The target was the NADH:ubiquinone oxidoreductase 27 kD subunit from Anaerolineaceae, or possibly one domain of it.

Target sequence: MVNDYKTLIESLPGATSLAQRRDGWWMTAPDLDVLEMARKMKEWKARFSTMTGAMISENETAVIYHFCLDCQAYNLKVYTKGNSLPSISNILPAADWIEREIQDLYRVQFKDHPHPERLIRSLQTEPGLFREPGGAAGKSRR

Starting binder sequence: DRHLYLEFRGYILSLMDYPDEDKREYFREFKSVVEPLPEKYRDELLKMFKKLIDSGDYSPEAIHKFLHKLRKIFERYLAEQ

Backbone model:
């Protein structure tokens, strides 16, 4: 009955070890199976908080999935492959808008996104206090 | 402060991921999350969240509009600190 989500998350396909920081648990897992991760997060009733992007190179973007689970923050960083990642929005609809925003701001295509024809390009970057850490797109300061 | 904002986002977004969950429990939990805020911000957020729940419209567009307002409220709060 006690849920050890740290161990469960570290057991996901392609997961690595979680490291504790002041703002929660962090994983860098280039090969994380994001679809299975999303299915398990849904099974565990995790609260999806947001996603952040960070441009690594012209052909590689880091994407961080931010979850709250059992009052702990879990921040899971992955990297695009061929400038794409599978969309998790068919599993967790909460990701719908932020995936479209990241696609507008970075070189990322979210494959099989449920609303590809309704993609909205964001002309605003969220400025100031709420700017996501980790890496600048050309518009990250705004 | 950023952690708190992200916690608010999570409660709002859960309406999309878990639509069959008891909305009254979501409202009660959200109430406890906003309690540390000054009364004017807390009251505004509670009214907005209740209106969202009562509407039943958890489309990405409706949630995005709510999150935009949430961000503006939180920015005003922090600017007054």
């Amino acid at each position: 009955m006690v849920n050890d989500y740290k161990t469960l998350i570290e057991s996901l396909p392609g997961a690595t070890s979680l490291a504790q920081r002041r703002d929660g648990w962090w994983m860098t897992a280039p090969d994380l199976d994001v679809l299975e991760m999303a299915r398990k997060m849904k099974e565990w009733k995790a609260r999806f908080s947001t996603m952040t992007g960070a441009m690594i190179s012209e052909n590689e973007t880091a994407v961080i999935y931010h979850f709250c689970l059992d009052c702990q923050a879990y921040n899971l960083k992955v990297y695009t492959k061929g400038n794409s990642l599978p969309s998790i929005s068919n599993i967790l609809p909460a990701a719908d808008w932020i995936e479209r925003e990241i696609q507008d701001l970075y070189r990322v295509q979210f494959k099989d996104h449920p609303h590809p024809e309704r993609l909205i390009r964001s002309l605003q970057t969220e400025p100031g206090l709420f700017r996501e850490p980790g890496g600048a797109a050309g518009k990250s300061r705004r | 402060d950023r952690h708190l904002y992200l916690e608010f986002r999570g409660y709002i977004l859960s309406l999309m991921d878990y639509p069959d969950e008891d909305k009254r429990e979501y409202f009660r939990e959200f109430k406890s999350v906003v309690e540390p805020l000054p009364e004017k911000y807390r009251d505004e957020l509670l009214k907005m969240f209740k209106k969202l729940i009562d509407s039943g419209d958890y489309s990405p567009e409706a949630i995005h509009k709510f999150l935009h307002k949430l961000r503006k409220i939180f920015e005003r709060y922090l600017a007054e600190q």

All structures and binding effects here were predicted by a model, and experiments might show something different.

The first candidate, Y11L in the binder's helix 1, was favored by the calculation. The tyrosine had rested against target R47, whereas the leucine only grazed it. Reduced contact did not explain the gain, though leucine may have suited the binder's own helix better. This candidate became the reference.

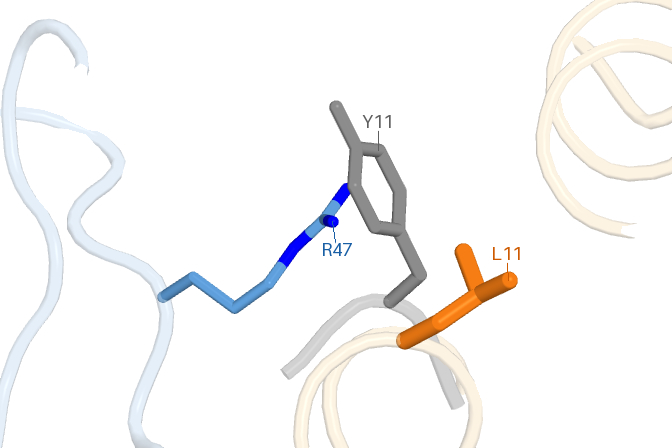
Y11L beside target R47, with the old side chain in gray, the new one in orange and the target's residues in blue. Dashes in these pictures mark polar contacts in a single prediction; the description keeps to bonds found in a majority of the models.

L13N, also in helix 1, was expected to enhance affinity. Like the leucine, the asparagine lay against target F48 and A94, but it added hydrogen bonds to the backbone of F48 and S49. The pose shifted, bringing binder L6 onto target S49 and binder E61 onto target W97, while binder S14 left target R47. The amide probably satisfied backbone groups on the target's strand that a hydrocarbon could only cover. The reference now carried Y11L+L13N.

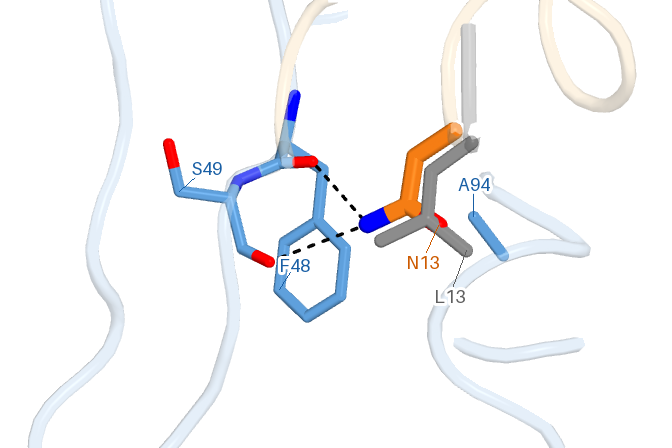
L13N with target F48, S49 and A94.

The calculation strongly disfavored G10Y. This helix 1 glycine had sat just within reach of target R47, F48 and S49, and the tyrosine pressed against all of them and C68. The binder moved: its S14 gained a hydrogen bond to target R47, but its L6 left target S49 and its R2 lost a salt bridge to target D23. The ring likely wedged the helix away from the strand.

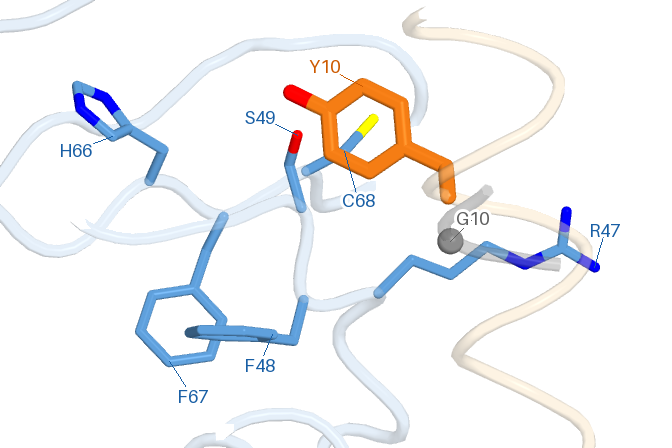
G10Y with target R47, F48, S49, H66, F67 and C68.

E75R in helix 4 was expected neither to help nor to hurt. Neither side chain made lasting contact with the target, so the reversed charge had no evident partner there.

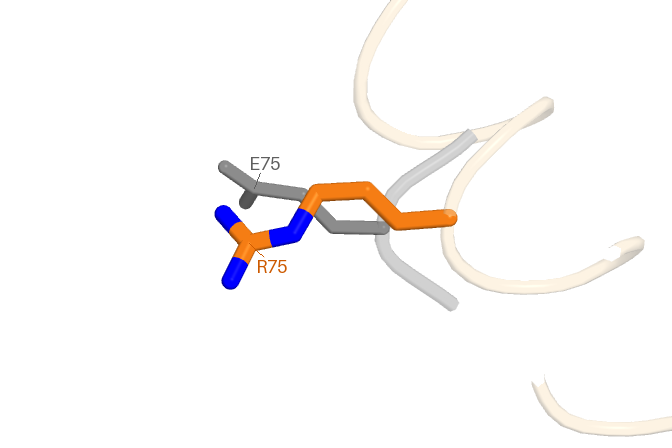
E75R, with no target residue near enough to be drawn.

D17Y was expected to reduce affinity sharply. In helix 1, the aspartate had nestled against target L92 and A94 and hydrogen-bonded to the A94 backbone. With tyrosine, the model could not place the binder reliably. A short polar group apparently fitted this loop in a way that a large ring could not.

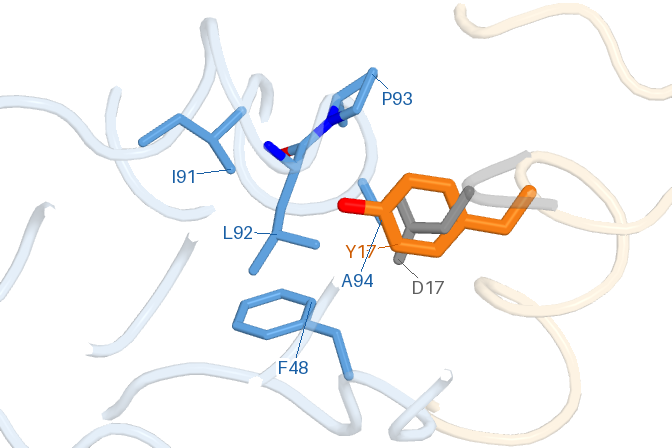
D17Y with target F48, I91, L92, P93 and A94.

Back at position 10, G10T was expected to hurt. Threonine replaced glycine's faint contacts with firmer ones to target R47 and S49, including a hydrogen bond to S49, and binder S14 came to rest on target R47. As with tyrosine, however, the pose shifted, undoing the contacts of binder L6 with target S49 and binder R2 with target D23. Even a modest side chain seemed to obstruct the helix's close approach.

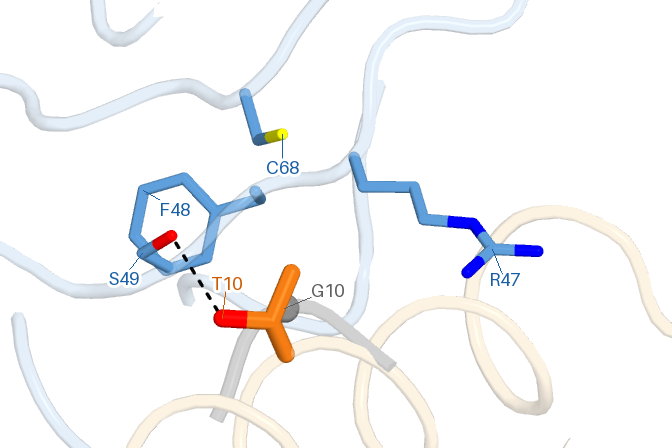
G10T with target R47, F48, S49 and C68.

M16F in helix 1 was heavily disfavored by the calculation. Both side chains lay against target P93 and A94, and the only contact lost was between binder E61 and target W97. That accounted poorly for so large an effect, but the rigid ring may have fitted less well than a flexible chain.

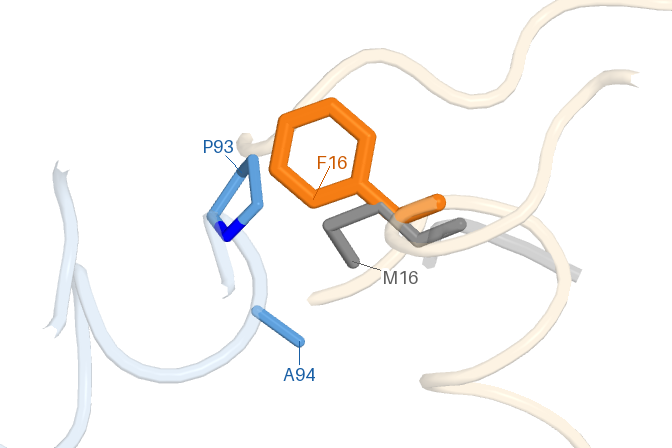
M16F with target P93 and A94.

H3L left predicted affinity about the same. Near the start of helix 1, the histidine had no consistent partner, while the leucine reached target D23. A nonpolar touch on a charged loop residue presumably offered little.

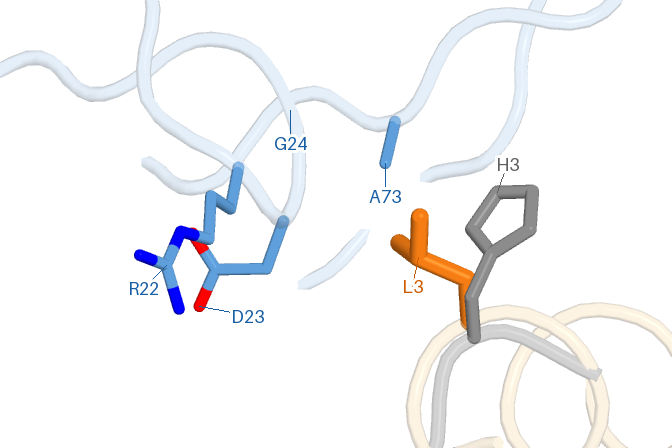
H3L with target R22, D23, G24 and A73.

The calculation was indifferent to R71L in helix 4. Neither arginine nor leucine engaged the target steadily, so removing the charge cost no contact.

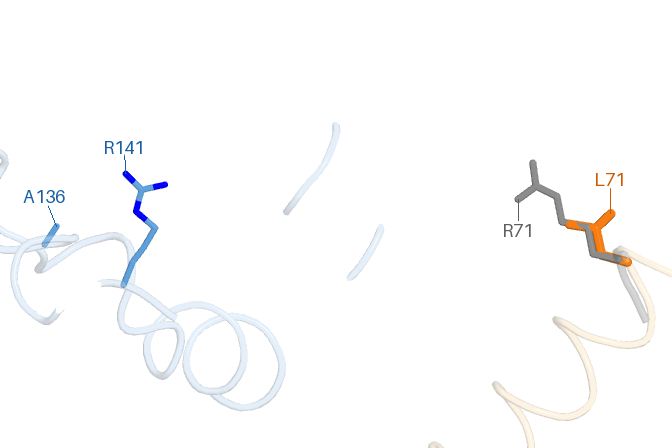
R71L with target A136 and R141.

L11D was expected to reduce affinity. Where the leucine had only brushed target R47, the aspartate formed a salt bridge with it, and binder E21 settled against target K45. These gains did not explain the outcome. Aspartate is a poor helix former and costly to strip of water, which may have outweighed the new ion pair.

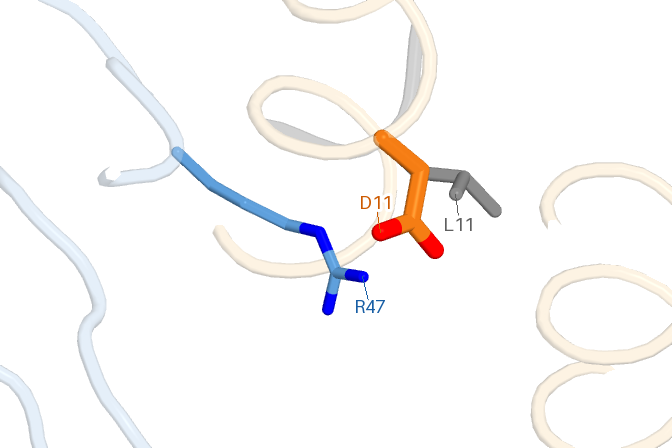
L11D with target R47.

For E7D in helix 1, no real change in binding was expected. The glutamate had just reached target C68, and the shorter aspartate made no steady contact. Binder R2 also lost its salt bridge to target D23, and binder R9 no longer leaned on target T50, suggesting that these contacts were dispensable.

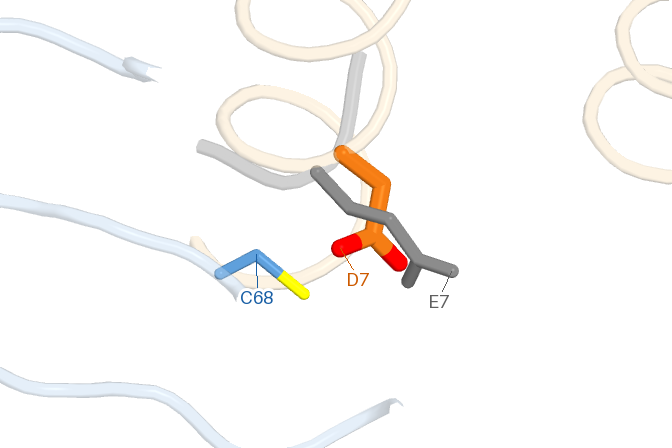
E7D with target C68.

L6Q, one residue earlier, was neither favored nor disfavored. The leucine had rested on target S49 with a backbone hydrogen bond, and the glutamine also hydrogen-bonded to S49, perhaps making the exchange an even one. Binder R2 and R9 lost the same contacts as with E7D.

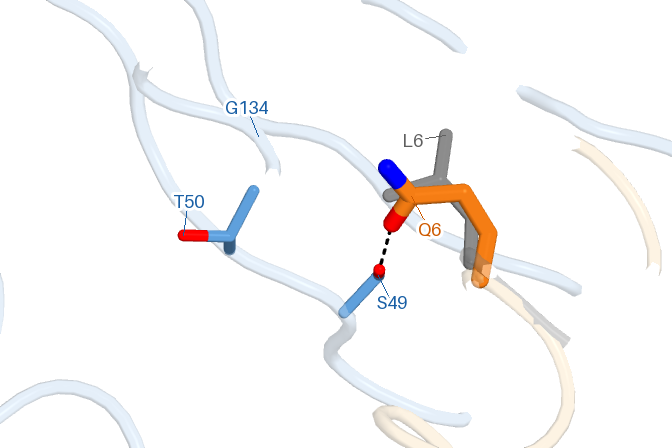
L6Q with target S49, T50 and G134.

Y26D in helix 2 made little difference to the prediction. Both residues only skimmed target R47, so the new negative charge formed no salt bridge. Elsewhere, binder S14 gained contact with target R47, and binder E21 lost its ion pair with target K45.

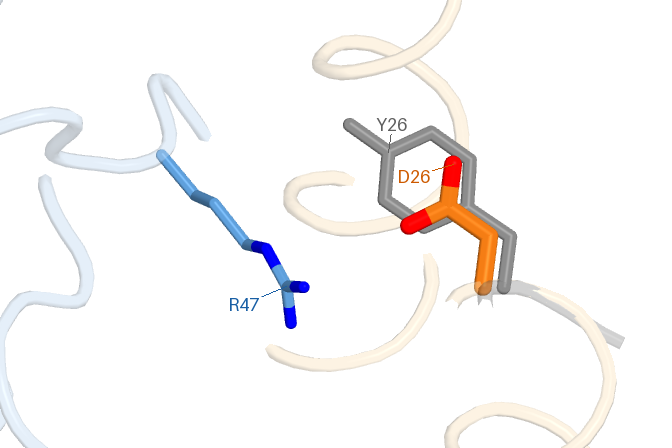
Y26D with target R47.

H64P was expected to hurt severely. The histidine in helix 4 had both lain against target W97 and hydrogen-bonded to it, and proline kept only the nonpolar contact. The pose shifted, with binder E61 leaving target W97 and binder R9 loosening from target T50. Because proline lacks the backbone NH that a helix relies on, distortion of helix 4 may have mattered more than the missing bond to the target.

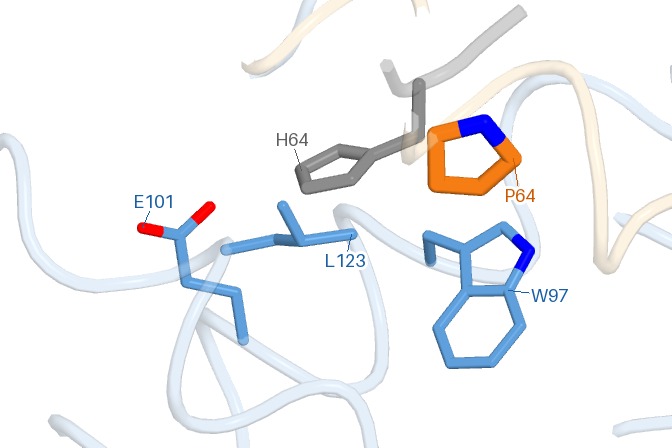
H64P with target W97, E101 and L123.

E61Y, nearby in helix 4, was expected to leave affinity essentially unchanged. Glutamate and tyrosine each rested against target W97, and an aromatic partner for the indole brought no evident advantage.

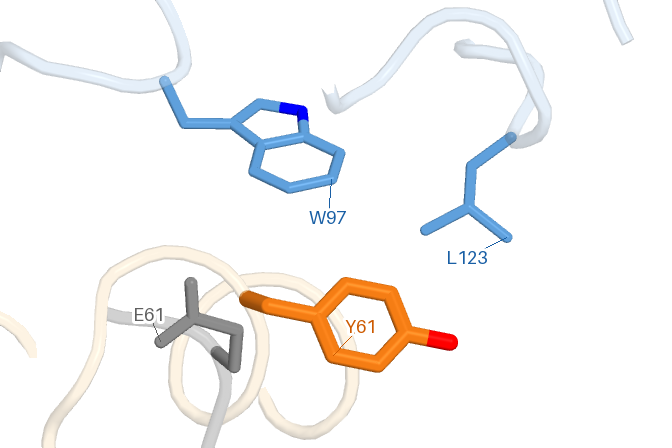
E61Y with target W97 and L123.

The calculation disfavored L11Q. Glutamine grazed target R47 much as leucine had, although the pose shifted, and the contacts gave no clear cause. Glutamine suits helices reasonably well, so helix preference alone seemed insufficient. With leucine ahead of tyrosine, aspartate and glutamine, the position may have needed an aliphatic side chain to support the binder's own packing.

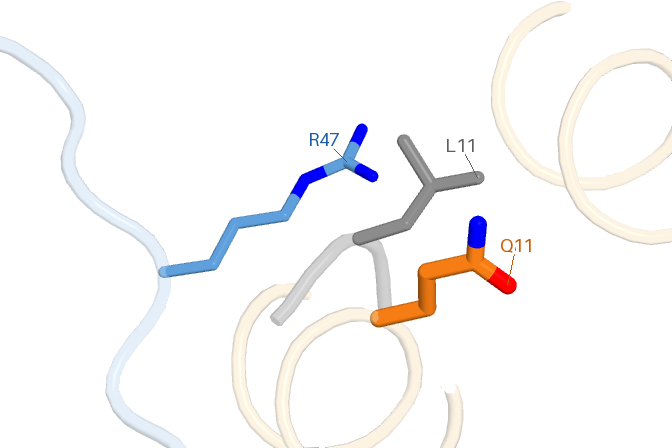
L11Q with target R47.

A large loss of affinity was predicted for Y18L. From the loop after helix 1, the tyrosine had stretched across target K42, K45 and A46 and hydrogen-bonded to the A46 backbone. The leucine candidate yielded no dependable binding arrangement. Leucine offers neither the broad ring nor the hydroxyl, and this substitution could not show which mattered more.

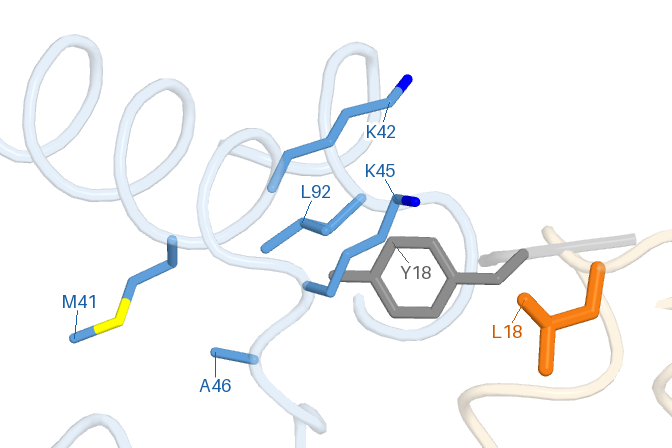
Y18L, laid onto the reference's pose, with target M41, K42, K45, A46 and L92.

M16L was expected to have little effect. Leucine kept methionine's contacts with target P93 and A94, suggesting that this spot accepted aliphatic chains more readily than a ring. Binder R2 lost its salt bridge to target D23, and target W97 lost both its contact with binder E61 and its hydrogen bond with binder H64. Those losses alone were therefore unlikely to explain the results for M16F or H64P.

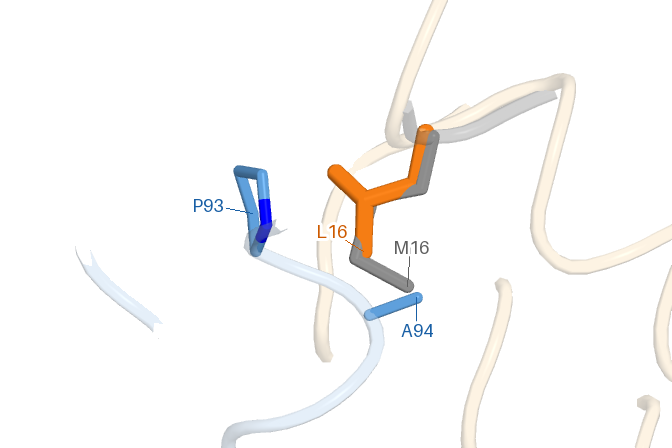
M16L with target P93 and A94.

E29Y in helix 2 was disfavored by the calculation. The glutamate's salt bridge to target R47 gave way to simple contact with the tyrosine, and binder R2 again parted from target D23. Since the latter loss had been tolerated in other candidates, the missing charge opposite R47 was the likelier cause.

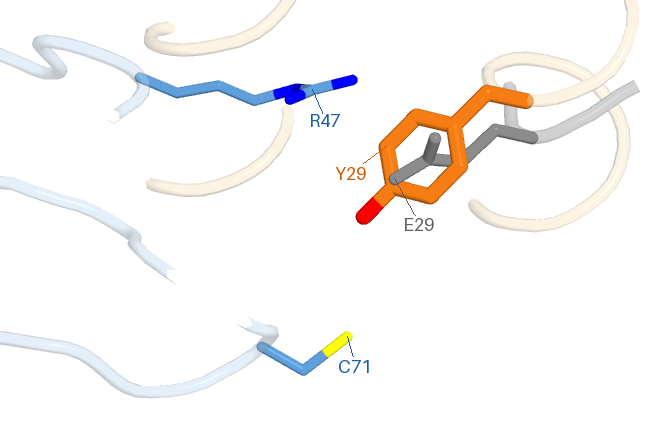
E29Y with target R47 and C71.

The best design overall was the reference carrying Y11L+L13N. It had a confidently modelled interface and was strongly favored by the calculation over the starting binder.

Final binder sequence: DRHLYLEFRGLINSLMDYPDEDKREYFREFKSVVEPLPEKYRDELLKMFKKLIDSGDYSPEAIHKFLHKLRKIFERYLAEQ

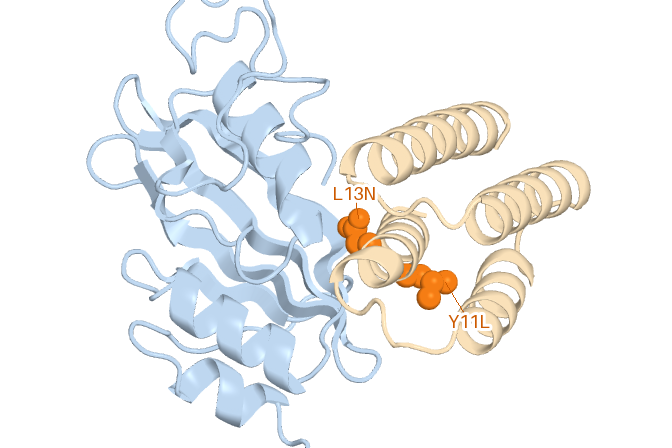
The final complex, with the target in pale blue, the binder in pale orange and the side chains that differ from the start as orange spheres.

Against this target, the predictions favored a helix lying close along the strand from R47 to T50, with polar groups meeting the target's backbone. On the binder, that meant glycine at position 10 to leave room and asparagine at 13 to bond with target F48 and S49. Binder R9 also hydrogen-bonded to target S49 and T50, though it was never varied. Binder D17 and Y18 appeared to be anchors, a short polar residue for the backbone of target A94 and a hydrogen-bonding aromatic for target K42, K45 and A46.

Around these, the predictions favored methionine or leucine at binder position 16 against target P93 and A94, leucine at 11, glutamate at 29 opposite target R47, and an intact helix presenting H64 to target W97. Binder positions 3, 6, 7, 26, 61, 71 and 75 each tolerated the one substitution tried. The changes to avoid, by the same predictions, were added bulk at 10, aromatic rings at 16 or 17, polar residues at 11, leucine at 18, tyrosine at 29 and proline at 64. Extra contacts were no guarantee of better predicted binding, particularly when they moved the helix off its position on the strand.